The target is a bacterial four helix bundle protein: MDKRTFSFESLDAYRVARRLVCEVYELQKRFPVEERYALCDQIRRAVISVTSNIAEGSGRKSYKEKIHFIEISFGSLTETFSQLINAQDLGYLSENDVENIRPLFNHVAALLSNLKKRYERESSKP

The starting antibody Fv, with its heavy and light chains each numbered sequentially, is: VH: EVQLVESGGGLVQPGGSLRLSCAASGFKNKVARYHWVRQAPGKGLEWVAAIMTARDLTYYADSVKGRFTISADTSKNTAYLQMNSLRAEDTAVYYCSRIQSGPGLDVWGQGTLVTVSS VL: DIQMTQSPSSLSASVGDRVTITCRASQDIDDYLAWYQQKPGKAPKLLIYSATSLQSGVPSRFSGSRSGTDFTLTISSLQPEDFATYYCQQNYSYPSTFGQGTKVEIK

Modelled complex:
């Protein structure tokens, strides 16, 4: 018997964003202990919000609300990347560390944009 | 490529002073985390001091507090270890490390020998 | 201060052997544990950071693991270039501290 799954579990944006969460959690392990309850906390919260907001939007009835949560997810994505740049500027990560993960951020950004466009098209159907 | 070159080691009498330098090249980050680690002849590694330039924080091993001062000149990409009131037990090879990425000491210099002897 | 206790102090092994070195922290240090390799007359080389993460450029035969305050460095199949002294280091709190070292010698 197939188990019951939530609809967001099959979204490409959600699946790839889950990979992003794992990769960011590995990178923040490189931060010094002084950042454990500072930058580490902030970056973990930001990247988790990427997936959380995709899931939240999937459960909303109106497409206006669905789109809103995808926009929040995108904001959390850019916040996470800004925090990686901060870590680089503080000397916790190398330029290569940030450049190696950039394609995954771009991939999630594209998938969020496509999901938003899909919701926009669905909202205009009679 | 990244590189660290230590200098300033030598022979000094007890009670004397030396200033070690650690010249960094090839690092792209403006801020730095430098560490000094020493190794007495035939012995293991001993952490000595650290500086985080982004946060203006310094740390010292108890064995050197009050006698050693770590500093950095970001415009010269150079860290320093000022060693005062030297003792025979300070005799060691002194390594500089600058962290390029992560919490571990990933880039090391070749070391400079300090000998404290009458 | 946090004391790091390594064992064994030395060991003899043959090429191809599986080698295990342990390090125990005197208190909880989370994952803030690094492993280093040092050959005579050379600076230490970072192998493992954050207890289990392999440093870039380090062969995959090296691995780190953690169980509470016990940390293990494993070399799955010892190579001729692996005969060296190995150190653990906690970077959880200042002053940072090293274990006393483990010398790996050819049998």

Every structure and every effect on binding described here comes from computation, not experiment.

Would heavy M52F with light Y92D improve on the starting design, our first incumbent? Heavy M52 rests against target Y92, and light Y92 against target V33.

Prediction: No, it is a lateral change. Heavy F52 only grazes target E34, while light D92 forms a salt bridge with target R36. The new charge pair may offset the lost packing. Neither mutation is kept.

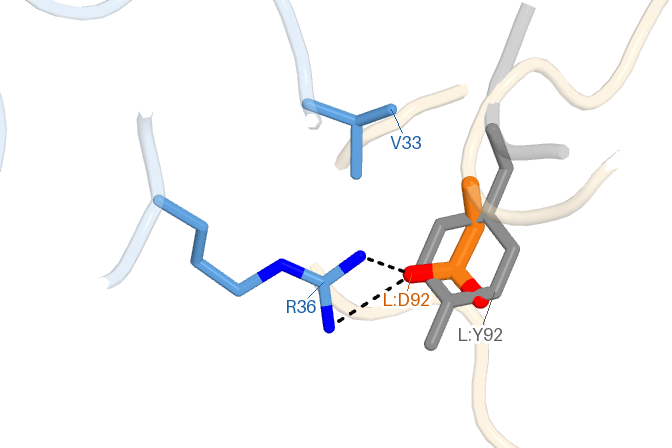
Light Y92D beside target V33 and R36, with the old side chain gray, the new one orange and target residues blue. Throughout, dashed lines are the polar contacts of just the one model drawn; the text counts only contacts that most of the models share.

Compared with the incumbent, does heavy R33Q/R55K improve binding? Heavy R33 hydrogen-bonds to the backbone of target G91 and lies against target Y92, while heavy R55 pairs with target E35.

Prediction: No, computed binding declines. The variant cannot be placed reliably, so its contacts are unknown. Arginine's reach and hydrogen bonding may matter at either position, and both arginines stay.

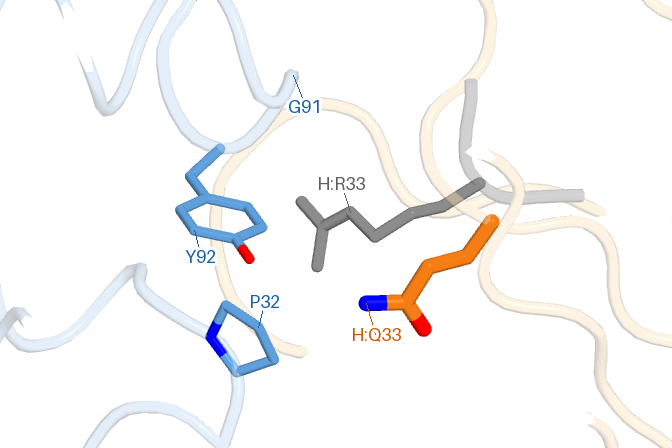
Heavy R33Q with target P32, G91 and Y92.

Would light Y94R bind less well than the incumbent? This CDR-L3 tyrosine donates a hydrogen bond to target E34.

Prediction: No, it is expected to bind better. Light R94 makes a salt bridge with target E34, and heavy M52 gains contact with the same glutamate. Arginine probably suits the carboxylate because it adds an opposite charge to hydrogen bonding. This variant becomes the incumbent.

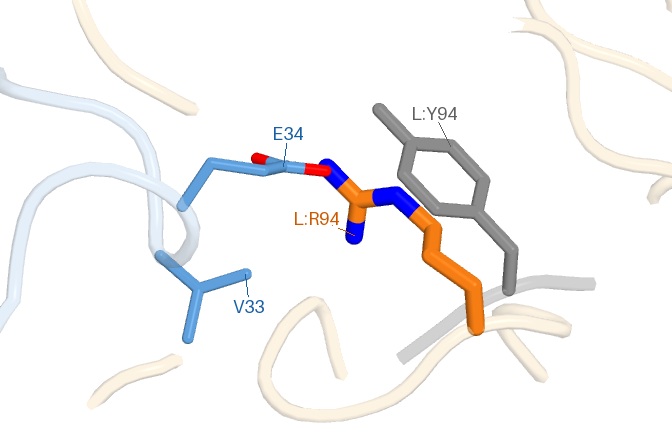
Light Y94R with target V33 and E34.

Would swapping in heavy Y59I and light D30N/Y32R/N91Q improve our design? Heavy Y59 hydrogen-bonds to target E34, and light D30 pairs with target R36. Light Y32 lies against target V33 and R36, and light N91 brushes that valine.

Prediction: No, it is a large setback, and the incumbent stays. No dependable bound structure emerges. Removing the partners of target E34 and R36 could contribute, but no single mutation can be blamed.

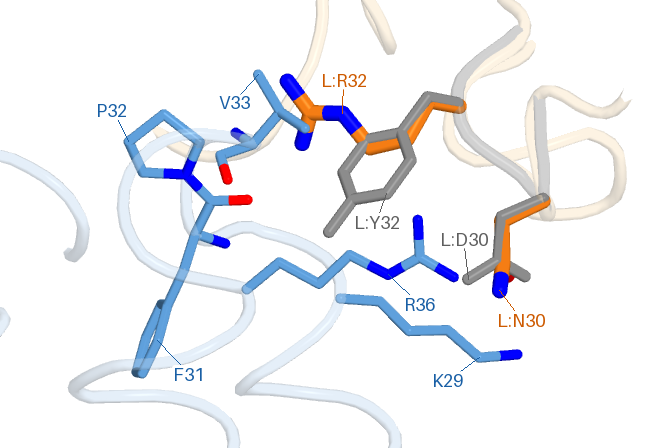
Light D30N/Y32R, laid onto the earlier design's pose, with target K29, F31, P32, V33 and R36.

Does heavy P103D with light Y32R bind better than the incumbent? Heavy P103 sits against target R30, and light Y32 against target V33 and R36.

Prediction: Yes, modelled binding improves, and both mutations are carried forward. Light R32 keeps contact with target V33 and hydrogen-bonds to the backbone of target F31, while heavy D103 skims target R30 and P32. The backbone bond may help outweigh losing the links from light D30 to target R36 and heavy S101 to target D97. Light Y32R also appears in the preceding setback, so its companions seem to matter.

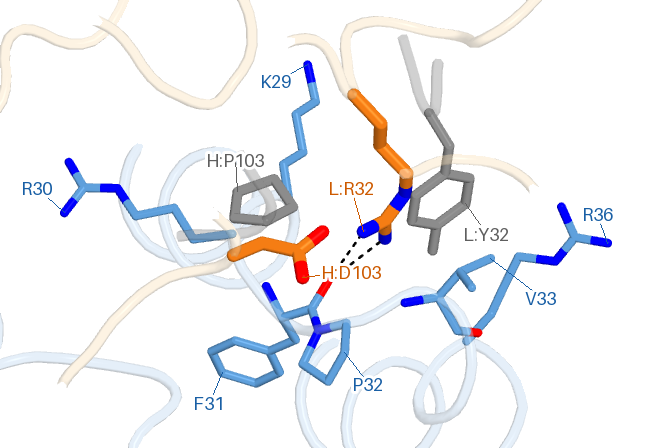
Light Y32R and heavy P103D with target K29 through V33 and R36.

Would heavy N29V/A54V/D103S with light R32Y weaken binding? Heavy N29 hydrogen-bonds to the target backbone at Q88 and D89, as light R32 does at target F31. Heavy A54 grazes target L90, and heavy D103 grazes target R30 and P32.

Prediction: Yes, predicted binding is far weaker, and the variant is dropped. Heavy V54 settles against target L90, and heavy S103 still brushes target R30. However, heavy V29 and light Y32 make none of those backbone bonds, which plausibly costs more than the added packing returns.

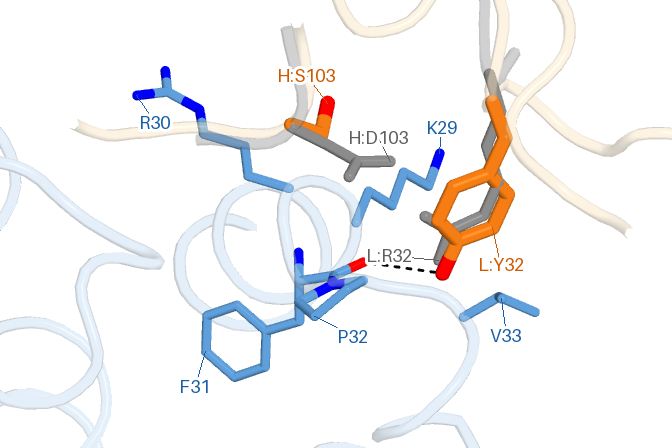
Light R32Y and heavy D103S with target K29 through V33.

Would heavy N29R/L57K/I99G with light R32Y be a step up? Heavy N29 and light R32 hold the backbone bonds just described, heavy L57 leans on target E34, and heavy I99 just reaches target G91.

Prediction: No, it is a large step down, so the incumbent remains. Heavy R29 forms a salt bridge with target D89, and light Y32 here keeps the bond to target F31. But heavy position 29 loses its backbone bonds, heavy K57 finds no stable partner, and heavy V31 leaves target L90. These losses, perhaps with a CDR-H3 loosened by glycine, may outweigh the new bridge.

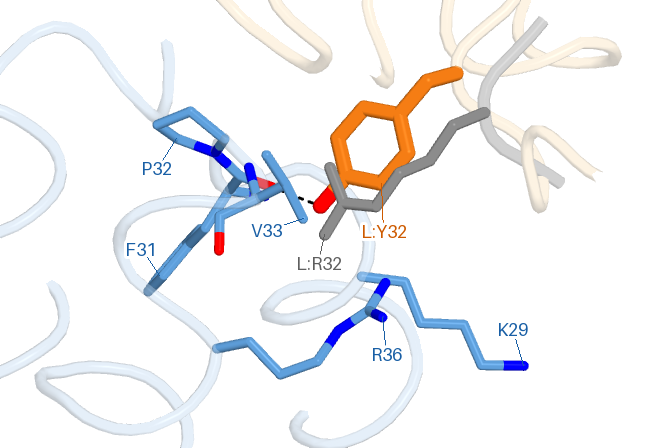
Light R32Y with target K29, F31, P32, V33 and R36.

Is binding improved by heavy N29Q/S101D with light Y49M/Y92S? Heavy N29 bonds to the backbone of target Q88 and D89, and heavy S101 lies along target L93 and S94. Light Y49, in the framework, rests on target R30, while light Y92 skims target V33 and R36.

Prediction: Yes, computed binding improves, making this the incumbent. Heavy Q29 now lies against target G91, so the old backbone bonds appear replaceable. The other mutated positions keep similar contacts, and heavy D103 closes on target P32. Like charges also draw near: heavy D101 to target D97, and light R32 to target R36. The contacts do not readily explain the gain.

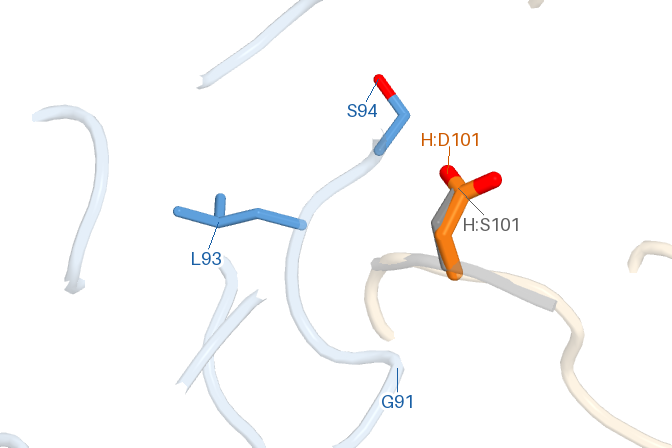
Heavy S101D with target G91, L93 and S94.

Would heavy D101S bind less well than the incumbent? This CDR-H3 aspartate touches target L93 and S94, close to the negative target D97.

Prediction: No, it is expected to bind about as well. Serine removes the like-charge pairing and keeps contact with target S94 but not L93, effects that may cancel. The aspartate stays.

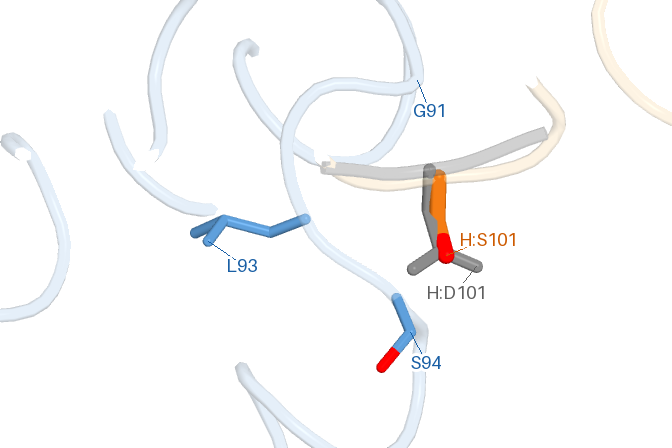
Heavy D101S with target G91, L93 and S94.

Would switching to heavy A54G improve the design? This CDR-H2 alanine makes only glancing contact with target L90.

Prediction: No, it is a large setback, and alanine stays. Glycine has no lasting target contact, and heavy M52 loses its hold on target E34. Such a faint contact hardly accounts for the drop, so glycine's flexibility may be unsettling the loop.

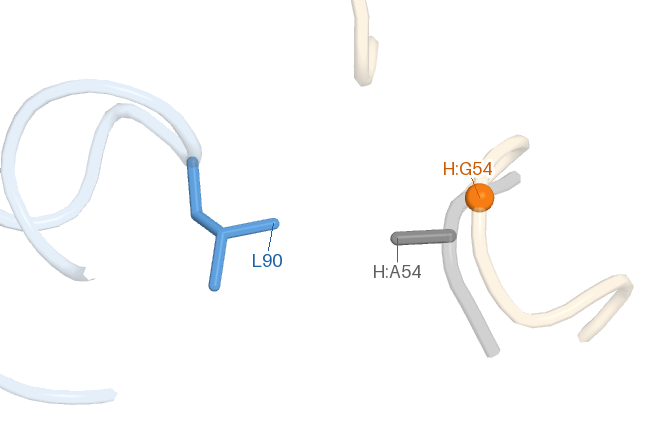
Heavy A54G with target L90.

Does heavy D101E with light R94G improve on the incumbent's binding? Heavy D101 sits against target L93 and S94, and light R94 pairs with target E34.

Prediction: No, modelled binding falls sharply, and neither mutation is kept. Heavy E101 retains contact with target S94, while light G94 scarcely reaches target E34. The lost salt bridge is the likeliest cause, given the earlier gain from light Y94R alone, though heavy D101E may contribute.

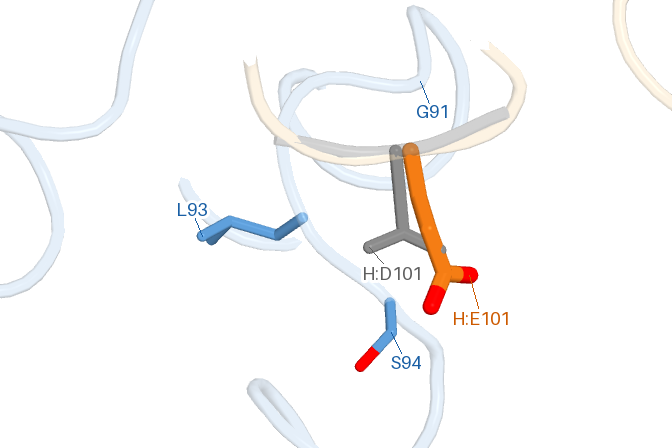
Heavy D101E with target G91, L93 and S94.

Would heavy D101S with light M49Y reduce binding? Heavy D101 contacts target L93 and S94, and light M49 leans on target R30.

Prediction: No, predicted binding is on a par, and the incumbent stays. Heavy S101 still meets target S94, and light Y49 meets target R30. Since undoing both mutations changes little, the earlier gain probably comes from heavy N29Q, light Y92S or the two together.

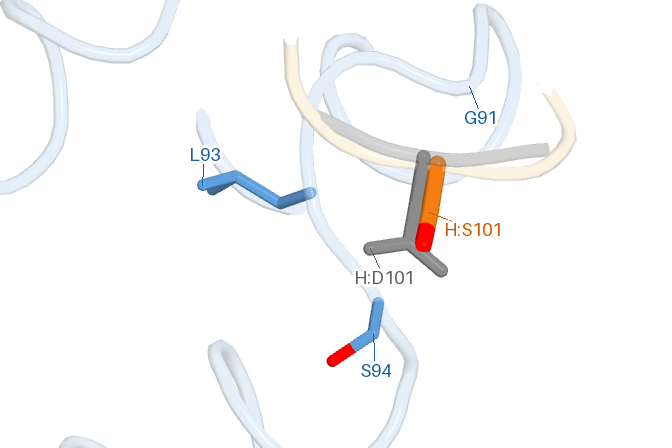
Heavy D101S beside target G91, L93 and S94.

Would adopting light N91D give a better design? This CDR-L3 asparagine lightly touches target V33.

Prediction: No, it is a setback, so asparagine stays. Aspartate brushes the same valine, but heavy D103 slips from target P32 and light M49 from target R30. With size nearly unchanged, the added negative charge may be disturbing its neighbors.

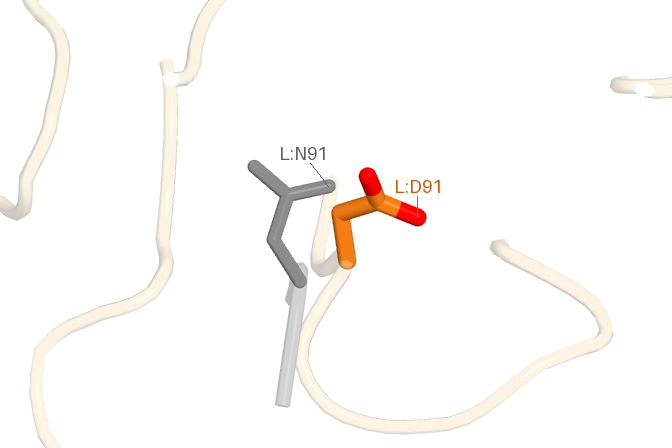
Light N91D, with no target residue close enough to draw.

Relative to the incumbent, does light S92P strengthen binding? The serine just reaches target V33 and R36.

Prediction: No, computed binding declines greatly, and serine stays. Proline makes no stable target contact. Tyrosine, aspartate and serine all appear tolerated here, so proline's constrained backbone may distort CDR-L3, which also carries light R94.

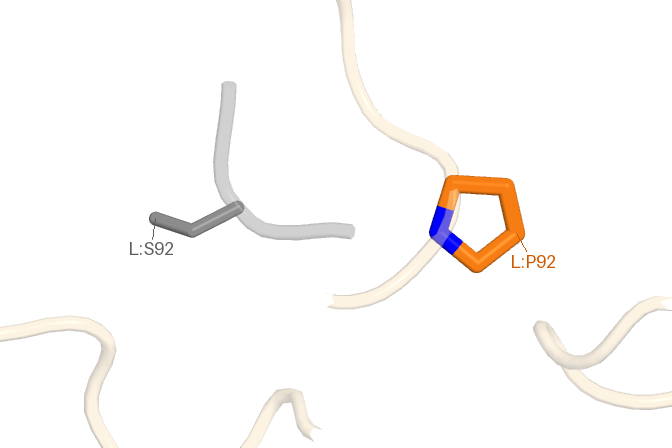
Light S92P, with the old binder laid onto the new pose and no target residue close enough to draw.

The best design overall carries heavy N29Q/S101D/P103D and light Y32R/Y49M/Y92S/Y94R. It is predicted to bind far better than the start, although confidence in its modelled interface is moderate.

Its sequence is: VH: EVQLVESGGGLVQPGGSLRLSCAASGFKQKVARYHWVRQAPGKGLEWVAAIMTARDLTYYADSVKGRFTISADTSKNTAYLQMNSLRAEDTAVYYCSRIQDGDGLDVWGQGTLVTVSS VL: DIQMTQSPSSLSASVGDRVTITCRASQDIDDRLAWYQQKPGKAPKLLIMSATSLQSGVPSRFSGSRSGTDFTLTISSLQPEDFATYYCQQNSSRPSTFGQGTKVEIK

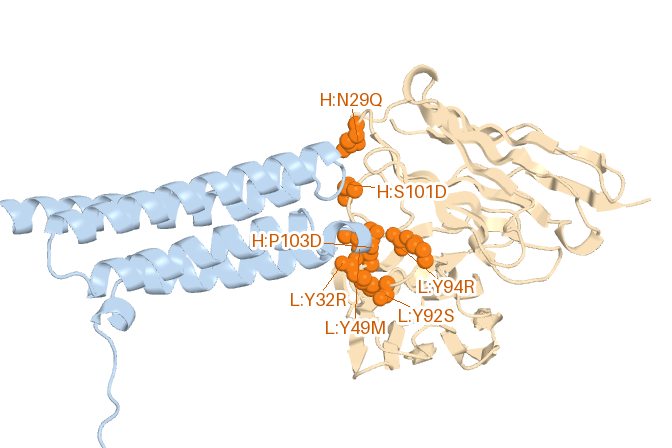
The whole final complex, with the target pale blue, the binder pale orange and side chains that differ from the start as orange spheres.

The predictions favor a binder that engages two stretches of this target, R30 to E35 and L90 to S94. In the first, target E34 is the hub. It favors a positive partner at light 94, where arginine gives the only gain traced to a single mutation, and it is surrounded by hydrogen-bonding heavy Y59 and nonpolar heavy M52 and L57. Arginines at heavy 55 and light 32 reach target E35 and the target F31 backbone respectively, the latter favored together with heavy D103. Either methionine or tyrosine at light 49 can cover target R30.

In the second stretch, the favored designs hydrogen-bond to the target backbone at G91 and Y92 through heavy R33 and G102. Heavy Q29 and V31 supply packing, and heavy 101 accepts either serine or aspartate.

The predictions disfavor glycine at heavy 54, proline at light 92 and aspartate at light 91, even though these positions hardly meet the target. They also disfavor the combinations that remove the arginine at light 94 or those at heavy 33 and 55.